Researcher: The target is a bacterial hemerythrin domain-containing protein, with this sequence: MDAIALLRNDHRSVERLFKQFEKAGPKAHKTRRQIADKIVAELSAHAVIEEQVFYPAVRENVPDAEDDVLEGLEEHHVVKWTLSEVESMDPEHERFVPKMTVLMESVRHHVEEEEGEMFPTVREAMTRKQLAELGDAMANFKEIAPTKPHPRAPDQPPAGAARAVASTMKKAGAAKKKASAVKRKAAAKKG

The starting design is an 86-residue minibinder: SKLEKFIKFARRVIKNFREDKKDSPEWDRLNEAFDRFEDFLDNIDDYDEDSLRDFLEELREILKDVEDKELADYLYAIFARIAETQ

Co-folded model of the target and the binder:
């Protein structure tokens, strides 16, 4: 699954949770807390995958998307702080539903900007092979992504962590590049 | 497993941070912290919910005096995630 398809799937998953939250009745405090916990977990992982893997690759390879990435990072800061407040909030608190409402609107706006502007720009600039390699790196990193918000954590990898992530990408890309080269060589001989 | 992949990644990050910080004025503090983090990883099966909570509090205490706040915050986030998985 390529990088953009992976992110779109995360966006759809979160939107389903948003709709479940909105449908929960005003007295359904336990249900609202449970749905909010799932939202917090999915958004925390999604934001970190974008910050530590996707956005650095886009900034390196797609200069026309630079401003979109920088804006997305600022939107992530707002979202991550809101998640940290919601995470520990009593679902009966008078501000719980309003805070969740602002969170959902902020995320929906962020998703609309990514899918409507950034992702098309990235697809024009990166090859299908590059996006598949990036998707593999993101899927691997998702296995270690946080499920709680850490708004003080850096929104891009420190140098040593960036090298650890890059090592994972290079291994995935090298394996796929070898397989692709073998298939192209066999197909050319047959044709 | 997911936990084993977390541990491998965390060890790789610590290794790289040691290489990057070996000439840092705060090396002694960082190296001691890295040794404590690797000891946690080596003995993670001995931790339960209460001892994981105690470790996270200890982690905050160790990291509060680290001058490289981005590195400190990143380490906290990784180890908090590992504790969640256990």
């Amino acid at each position: 699954m390529d990088a953009i398809a992976l992110l779109r799937n995360d966006h759809r998953s979160v939107e389903r949770l948003f709709k479940q939250f909105e449908k929960a009745g005003p007295k359904a405090h336990k249900t609202r807390r449970q749905i909010a916990d799932k939202i917090v977990a999915e958004l925390s992982a999604h934001a970190v995958i974008e910050e530590q893997v996707f956005y650095p690759a886009v900034r390196e390879n797609v200069p026309d998307a630079e401003d979109d990435v920088l804006e997305g990072l600022e939107e992530h800061h707002v979202v991550k702080w809101t998640l940290s407040e919601v995470e520990s909030m009593d679902p009966e608190h008078e501000r719980f539903v309003p805070k969740m409402t602002v969170l959902m609107e902020s995320v929906r706006h962020h998703v609309e900007e990514e899918e409507g502007e950034m992702f098309p720009t990235v697809r024009e600039a990166m090859t299908r092979k590059q996006l598949a390699e990036l998707g593999d790196a993101m899927a691997n990193f998702k296995e270690i992504a946080p499920t709680k918000p850490h708004p003080r954590a850096p929104d891009q990898p420190p140098a040593g962590a960036a090298r650890a992530v890059a090592s994972t990408m290079k291994k995935a890309g090298a394996a796929k590049k070898k397989a692709s080269a073998v298939k192209r060589k066999a197909a050319a001989k047959k044709g | 497993s997911k936990l084993e992949k977390f541990i491998k990644f965390a060890r790789r990050v610590i290794k790289n941070f040691r290489e990057d910080k070996k000439d840092s004025p705060e090396w002694d503090r960082l190296n001691e912290a890295f040794d404590r983090f690797e000891d946690f990883l080596d003995n993670i099966d001995d931790y339960d919910e209460d001892s994981l909570r105690d470790f996270l509090e200890e982690l905050r205490e160790i990291l509060k005096d680290v001058e490289d706040k981005e590195l400190a915050d990143y380490l906290y986030a990784i180890f908090a995630r590992i504790a969640e998985t256990q």

How does it sit on the target?

Modeller: The structures are models, and whether a substitution strengthens, weakens or preserves binding is computed, not measured. The binder uses two helices. Helix 1 lies against the target's Phe141, Glu143 and Ile144 and the stretch from Pro158 to Thr168. Helix 4 follows the proline-rich target loop between those regions. Each trial is compared with the reference, the best design so far.

Researcher: The binder's Arg12, on helix 1, rests on the target's Ala164 and hydrogen-bonds to Thr168. If Arg12Lys were the only difference from the reference, would predicted binding remain the same?

Modeller: Yes, about the same, so arginine stays. Lysine keeps the Ala164 contact and bonds to the target's Ser167 instead, while the backbone of binder Asn16 loses a hydrogen bond to target Arg163. One long, positive side chain seems to stand in for the other.

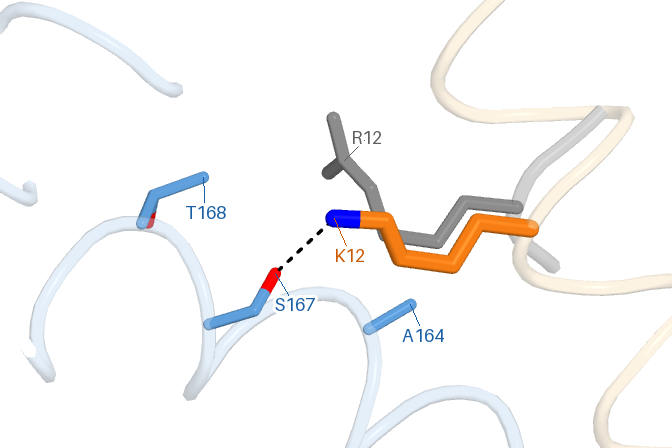
Arg12Lys near target Ala164, Ser167 and Thr168, with the old side chain gray, the new one orange and target residues blue. Here and below, any dashes link polar atoms that lie close in one sampled model; the text counts only contacts that most of the models share.

Researcher: On the same helix, Phe17 covers the target's Pro158, Gly160 and Ala161. Would Phe17Arg make a stronger or a weaker candidate?

Modeller: Weaker, the prediction suggests, and no reliable pose emerges. Those small residues offer a largely nonpolar surface, which probably suits a flat ring better than a flexible, charged side chain.

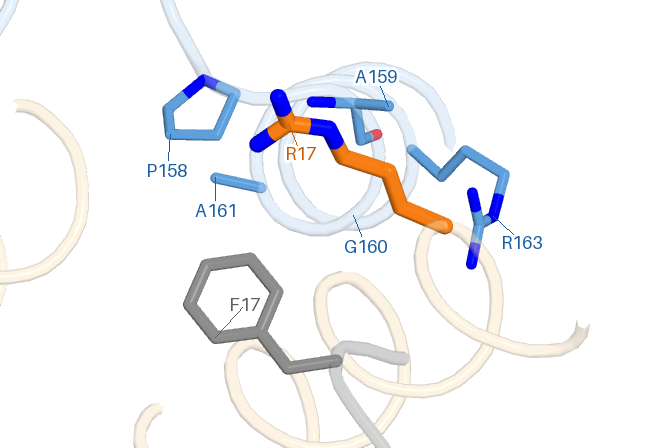
Phe17Arg overlaid on the reference pose, near target Pro158, Gly160 and Ala161.

Researcher: Its neighbour Asn16 touches the target's Gly160 and Arg163, bonding to the glycine's backbone and, through its own backbone, to the arginine. Would Asn16Val bind better or worse?

Modeller: It is predicted to bind worse than the reference, and its placement is uncertain. Valine's side chain cannot form hydrogen bonds, so the loss of the amide is a plausible cause.

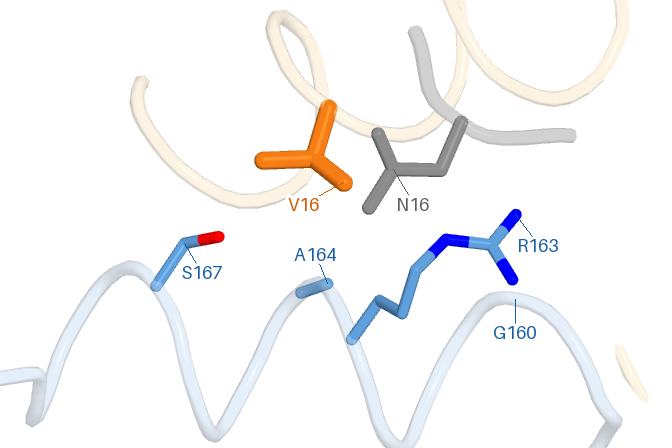
Asn16Val beside target Gly160, Arg163, Ala164 and Ser167.

Researcher: Phe9, also on helix 1, sits among the target's Phe141, Ile144, Ala164 and Val165. Give me a call on Phe9Ile: keep, cut, or indifferent?

Modeller: Cut; modelled binding worsens. There is no dependable structure to inspect, but isoleucine, though hydrophobic, may lack the shape to bridge two target helices as the ring does.

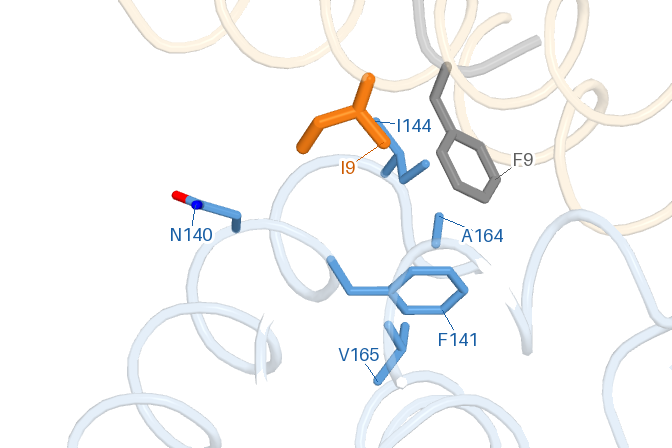
Phe9Ile among target Phe141, Ile144, Ala164 and Val165.

Researcher: On helix 4, Glu84 hydrogen-bonds to the backbone and side chain of target Thr147 and leans on Lys148. Is the expected effect of Glu84Thr on affinity enhancing, neutral, or detrimental?

Modeller: Detrimental, by the prediction, which leaves the pose unresolved. Threonine is probably too short to reach the same loop partners, and it gives up a negative charge beside a lysine.

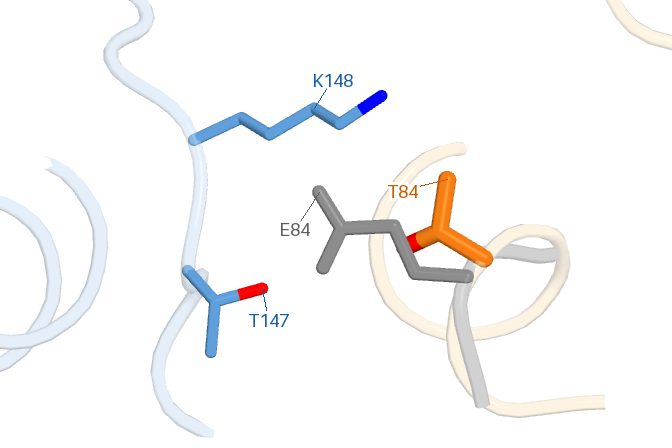
Glu84Thr overlaid on the reference pose, beside target Thr147 and Lys148.

Researcher: Back on helix 1, Asp20 bonds to the backbone of target Gly160 and forms a salt bridge with Arg163. With Asp20Trp as the only change, would predicted binding hold steady?

Modeller: No, it is expected to decrease. The new contacts cannot be read reliably, but a bulky, neutral indole cannot replace the salt bridge and may crowd the target's backbone.

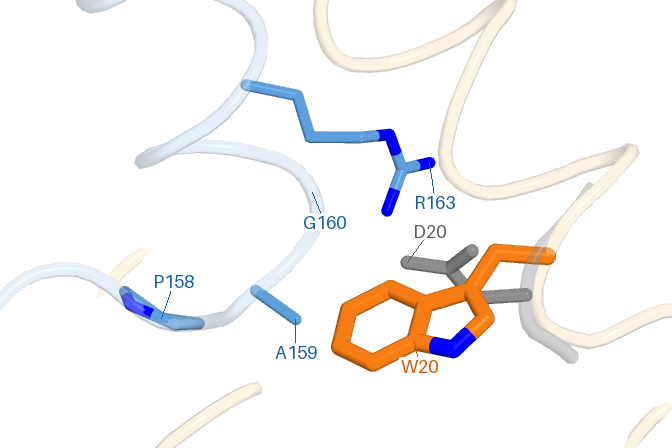
Asp20Trp overlaid on the reference pose, near target Gly160 and Arg163.

Researcher: Glu70, on helix 4, lies against the target's Pro154. Is the Glu70Asp variant a stronger or a weaker candidate?

Modeller: Weaker, it seems from the model, with no convincing bound arrangement. The charge is unchanged, so length may matter: with one methylene fewer, aspartate could fall short of the proline.

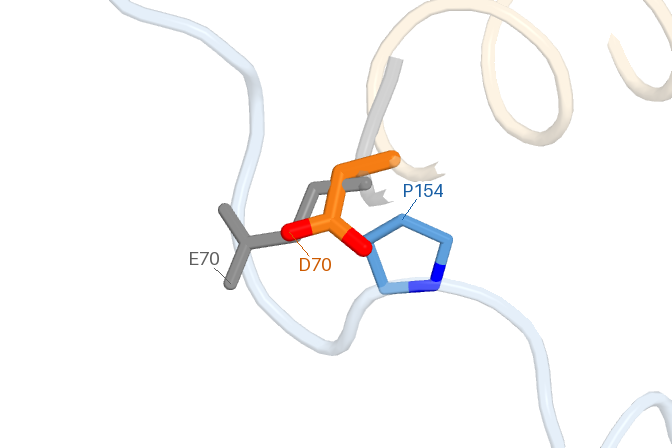
Glu70Asp beside target Pro154.

Researcher: The binder's Phe9 still joins target Phe141 and Ile144 to Ala164 and Val165. Would Phe9Trp bind better or worse than the reference?

Modeller: Worse, as computed, and it cannot be placed with confidence. Since both a smaller and a larger hydrophobic residue lose ground, this site appears to select for shape. The starting design remains the reference.

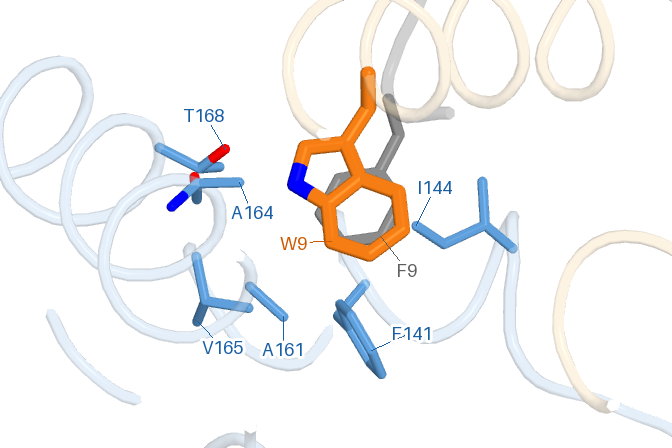
Phe9Trp overlaid on the reference pose, among target Phe141, Ile144, Ala164 and Val165.

Researcher: Ala77, on helix 4, only grazes the target's Ala153. What is your call on Ala77Phe: keep, cut, or indifferent?

Modeller: Keep; predicted binding improves, and this becomes the reference. The ring packs against target Val48, His150 and Ala153, and binder Arg81 gains a hydrogen bond to the backbone of target Ile144. Phenylalanine probably fills space that the methyl group leaves empty, burying more nonpolar surface.

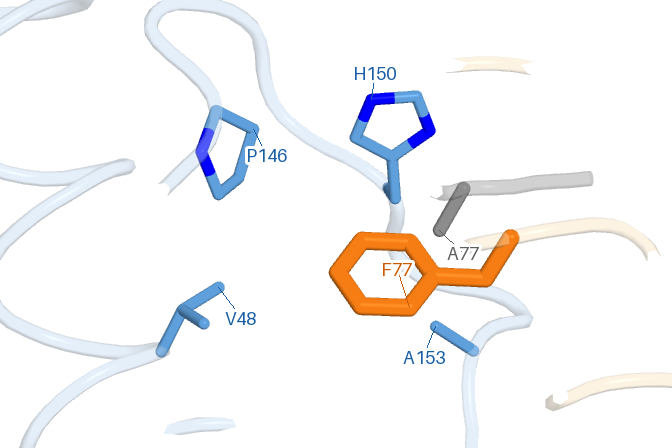
Ala77Phe near target Val48, Pro146, His150 and Ala153.

Researcher: One turn along, Arg81 now bonds to the backbone of target Ile144 and Ala145 and touches Pro146. How would you classify Arg81Trp: enhancing, neutral, or detrimental?

Modeller: Enhancing for predicted affinity, so it joins Phe77 in the reference. Tryptophan contacts the target's Val48, Phe141, Ile144, Ala145 and Pro146, and retains a hydrogen bond to the Ile144 backbone. These side chains are nonpolar, so they likely favor a broad ring over a charge, while the indole NH can still serve as a donor.

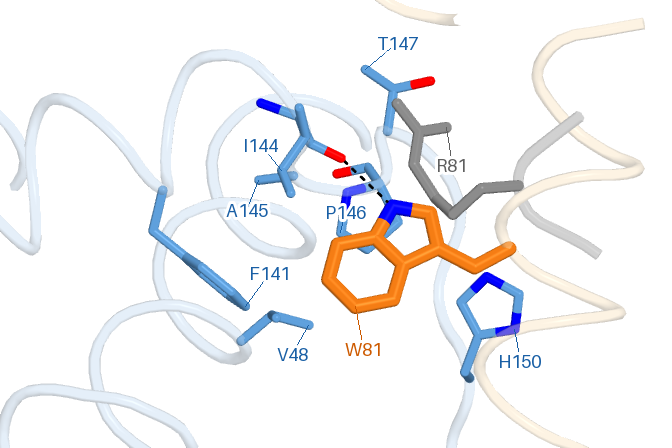
Arg81Trp among target Val48, Phe141, Ile144, Ala145 and Pro146.

Researcher: In this reference, binder Arg12 touches target Ala164 and lies near Lys171, another positive charge. If Arg12Lys were the only difference, would modelled binding stay the same?

Modeller: Yes, roughly, and the reference is unchanged. Lysine touches Ala164 and no longer sits close to Lys171, but any relief from repulsion is apparently too small to matter.

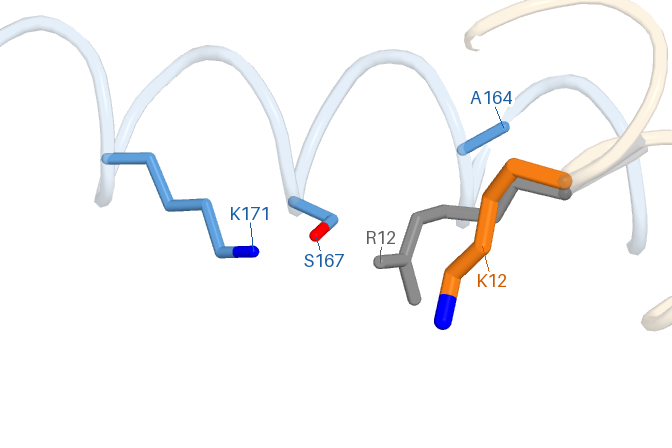
Arg12Lys near target Ala164, Ser167 and Lys171.

Researcher: Phe6, on helix 1, rests against the target's Ile144. Would Phe6Leu be a stronger or a weaker candidate?

Modeller: Stronger, the model suggests, and it is carried forward. Leucine itself only brushes Ile144, but binder Lys5 now packs against that residue, and binder Tyr74 gains a hydrogen bond to target Gln52. The benefit may be indirect, with a less bulky side chain letting the helices settle differently.

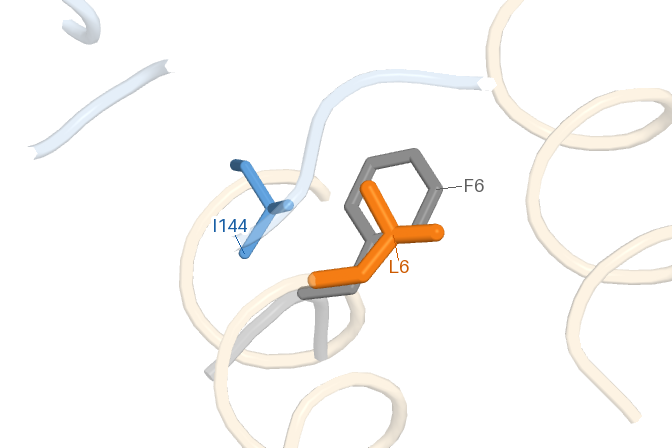
Phe6Leu beside target Ile144.

Researcher: The binder's Phe17 still lies over target Pro158, Gly160 and Ala161. Would Phe17Asp bind better or worse?

Modeller: Far worse than the reference in the prediction, without a trustworthy pose. Charges of both signs fare poorly here, which points to lost ring packing and the cost of drawing a charged group out of water.

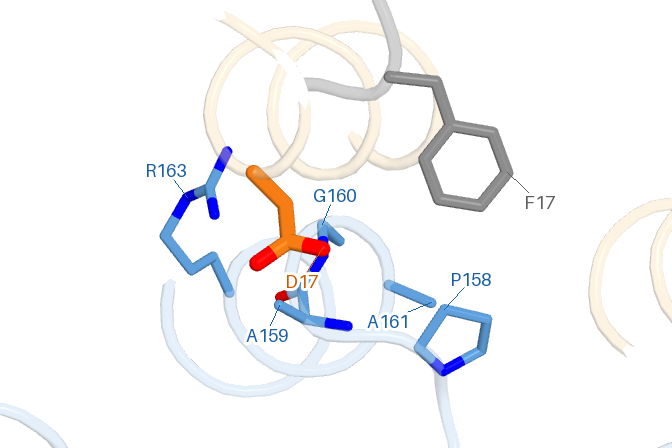
Phe17Asp overlaid on the reference pose, near target Pro158, Gly160 and Ala161.

Researcher: Tyr74, on helix 4, touches and hydrogen-bonds to target Gln52, and also meets Pro154, Pro157, Pro158 and Ala161. Keep, cut, or indifferent on Tyr74Leu?

Modeller: Cut; computed binding worsens sharply, and the pose is in doubt. Aromatic faces pack well against proline rings, and leucine probably sacrifices that fit along with the hydroxyl's hydrogen bond.

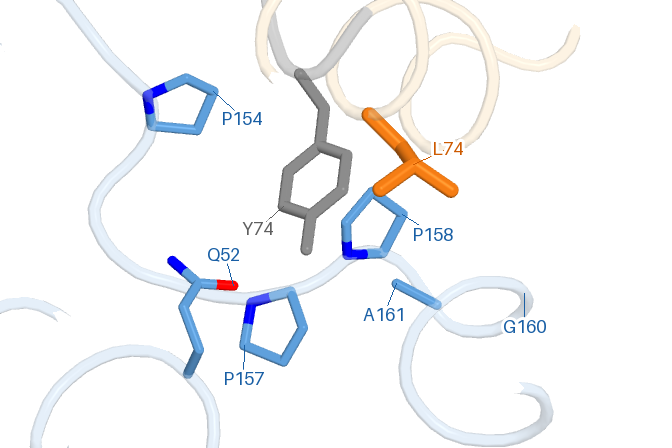
Tyr74Leu among target Gln52, Pro154, Pro157, Pro158 and Ala161.

Researcher: Take the same tyrosine, set against the target's Gln52, Ala161 and prolines. Is Tyr74Ile enhancing, neutral, or detrimental?

Modeller: Strongly detrimental to predicted affinity, again with no clear placement. Moving the branch does not help, so hydrophobicity alone seems insufficient. Neither trial separates the value of the ring from that of its hydroxyl.

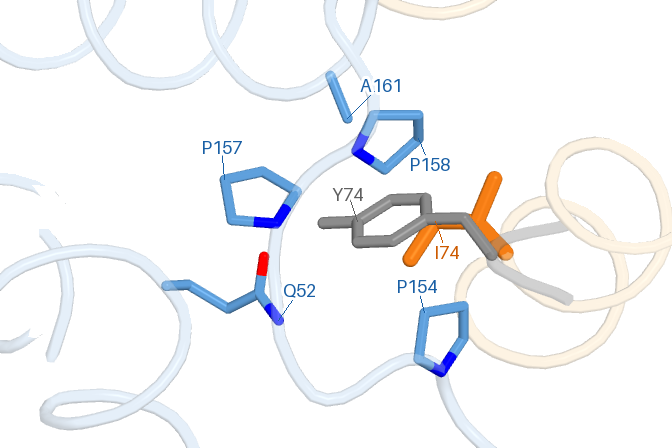
Tyr74Ile among target Gln52, Pro154, Pro157, Pro158 and Ala161.

Researcher: The binder's Trp81 currently contacts target Phe141, Ile144, Ala145 and Pro146, bonding to the Ile144 backbone. With Trp81Phe alone, would predicted binding remain the same?

Modeller: Yes, about the same, so tryptophan stays. Phenylalanine meets target Val48, Pro146 and His150 without that hydrogen bond. Binder Phe77 trades target His150 for Gln52 and Pro154, binder Lys5 leaves target Ile144, and binder Tyr74 loses its bond to Gln52. Aromatic packing at position 81 may matter more than the indole's hydrogen bond, though the rearranged contacts could be compensating.

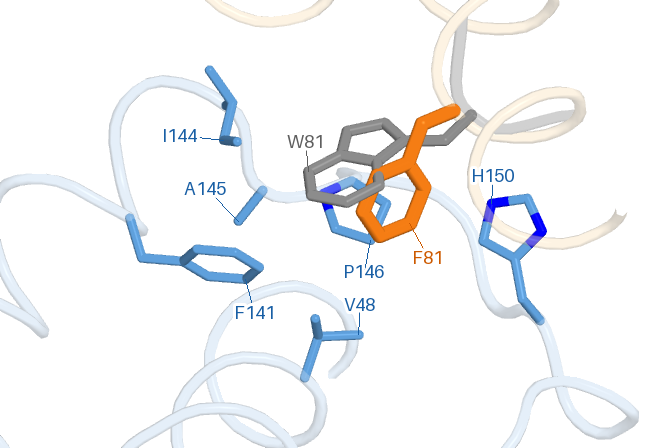
Trp81Phe among target Val48, Phe141, Ile144, Pro146 and His150.

Researcher: The binder's Leu6 makes only glancing contact with target Ile144. Would Leu6Gly be a stronger or a weaker candidate?

Modeller: Weaker, going by the prediction, so leucine stays. Glycine also scarcely reaches Ile144, while binder Tyr74 loses its bond to target Gln52 and its contact with Pro157. Glycine tends to loosen helices, so leucine may support the binder's shape without the bulk of phenylalanine.

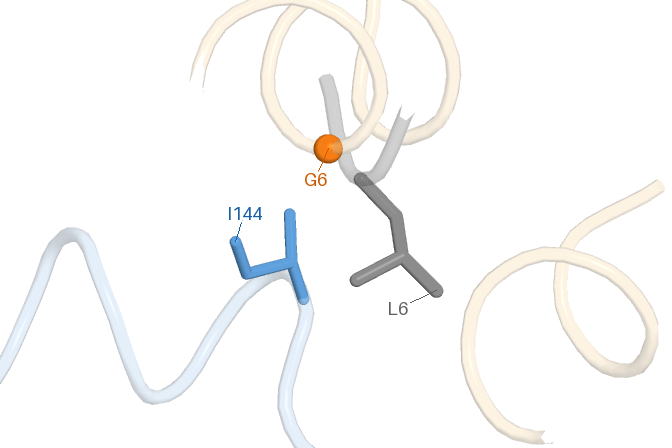
Leu6Gly beside target Ile144.

Researcher: In the current reference, binder Arg12 hydrogen-bonds to target Thr168. Would Arg12Lys bind better or worse here?

Modeller: Better, as modelled, and it becomes the reference. Lysine packs against target Ala164 and Thr168 without that hydrogen bond, and the backbone of binder Asn16 loses its bond to target Arg163. These contacts do not clearly explain the gain. The same substitution is neutral in the earlier designs, so its value seems to depend on the surrounding residues.

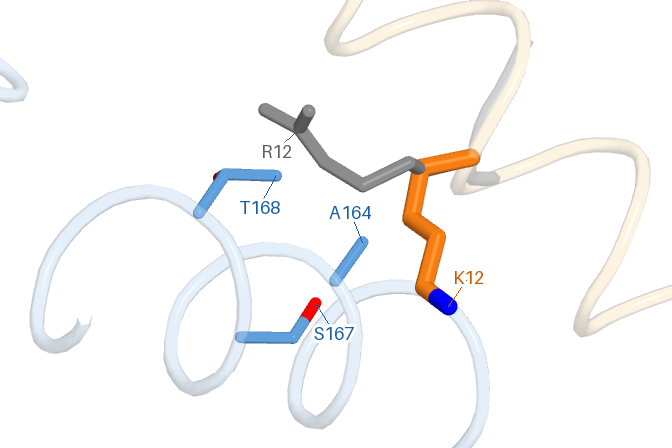
Arg12Lys near target Ala164, Ser167 and Thr168.

Researcher: Which design comes out best overall?

Modeller: The one carrying Phe6Leu, Arg12Lys, Ala77Phe and Arg81Trp. It is predicted to bind far better than the start, with a confidently modelled interface. Its sequence is: SKLEKLIKFARKVIKNFREDKKDSPEWDRLNEAFDRFEDFLDNIDDYDEDSLRDFLEELREILKDVEDKELADYLYFIFAWIAETQ

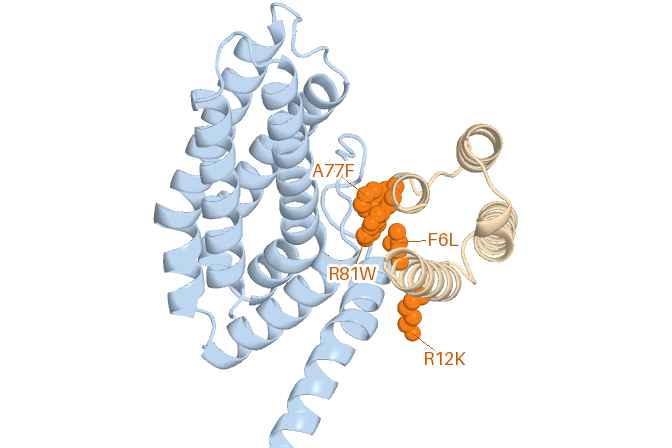
The whole final complex, with the target pale blue, the binder pale orange and side chains that differ from the start as orange spheres.

Researcher: What does this target want from a binder?

Modeller: The predictions favor aromatic side chains fitted to its nonpolar patches. On helix 1, that means Phe9 against target Phe141, Ile144, Ala164 and Val165, and Phe17 over target Pro158, Gly160 and Ala161. On helix 4, it means Tyr74 among the target's prolines, Phe77 by target Val48 and Ala153, and tryptophan or phenylalanine at position 81 by target Pro146.

Around that core, they favor polar groups with suitable reach: binder Asn16 and Asp20 at target Gly160 and Arg163, binder Glu70 at target Pro154, and binder Glu84 at target Thr147 and Lys148. Leucine is the preferred residue of those tried at binder position 6, and lysine at 12 helps only in the design carrying the other three substitutions.

They argue against a charge at binder position 17, leucine or isoleucine at 74, a smaller or larger replacement at 9, glycine at 6, shorter side chains at 70 and 84, and hydrophobic residues in place of the hydrogen-bonding groups at 16 and 20.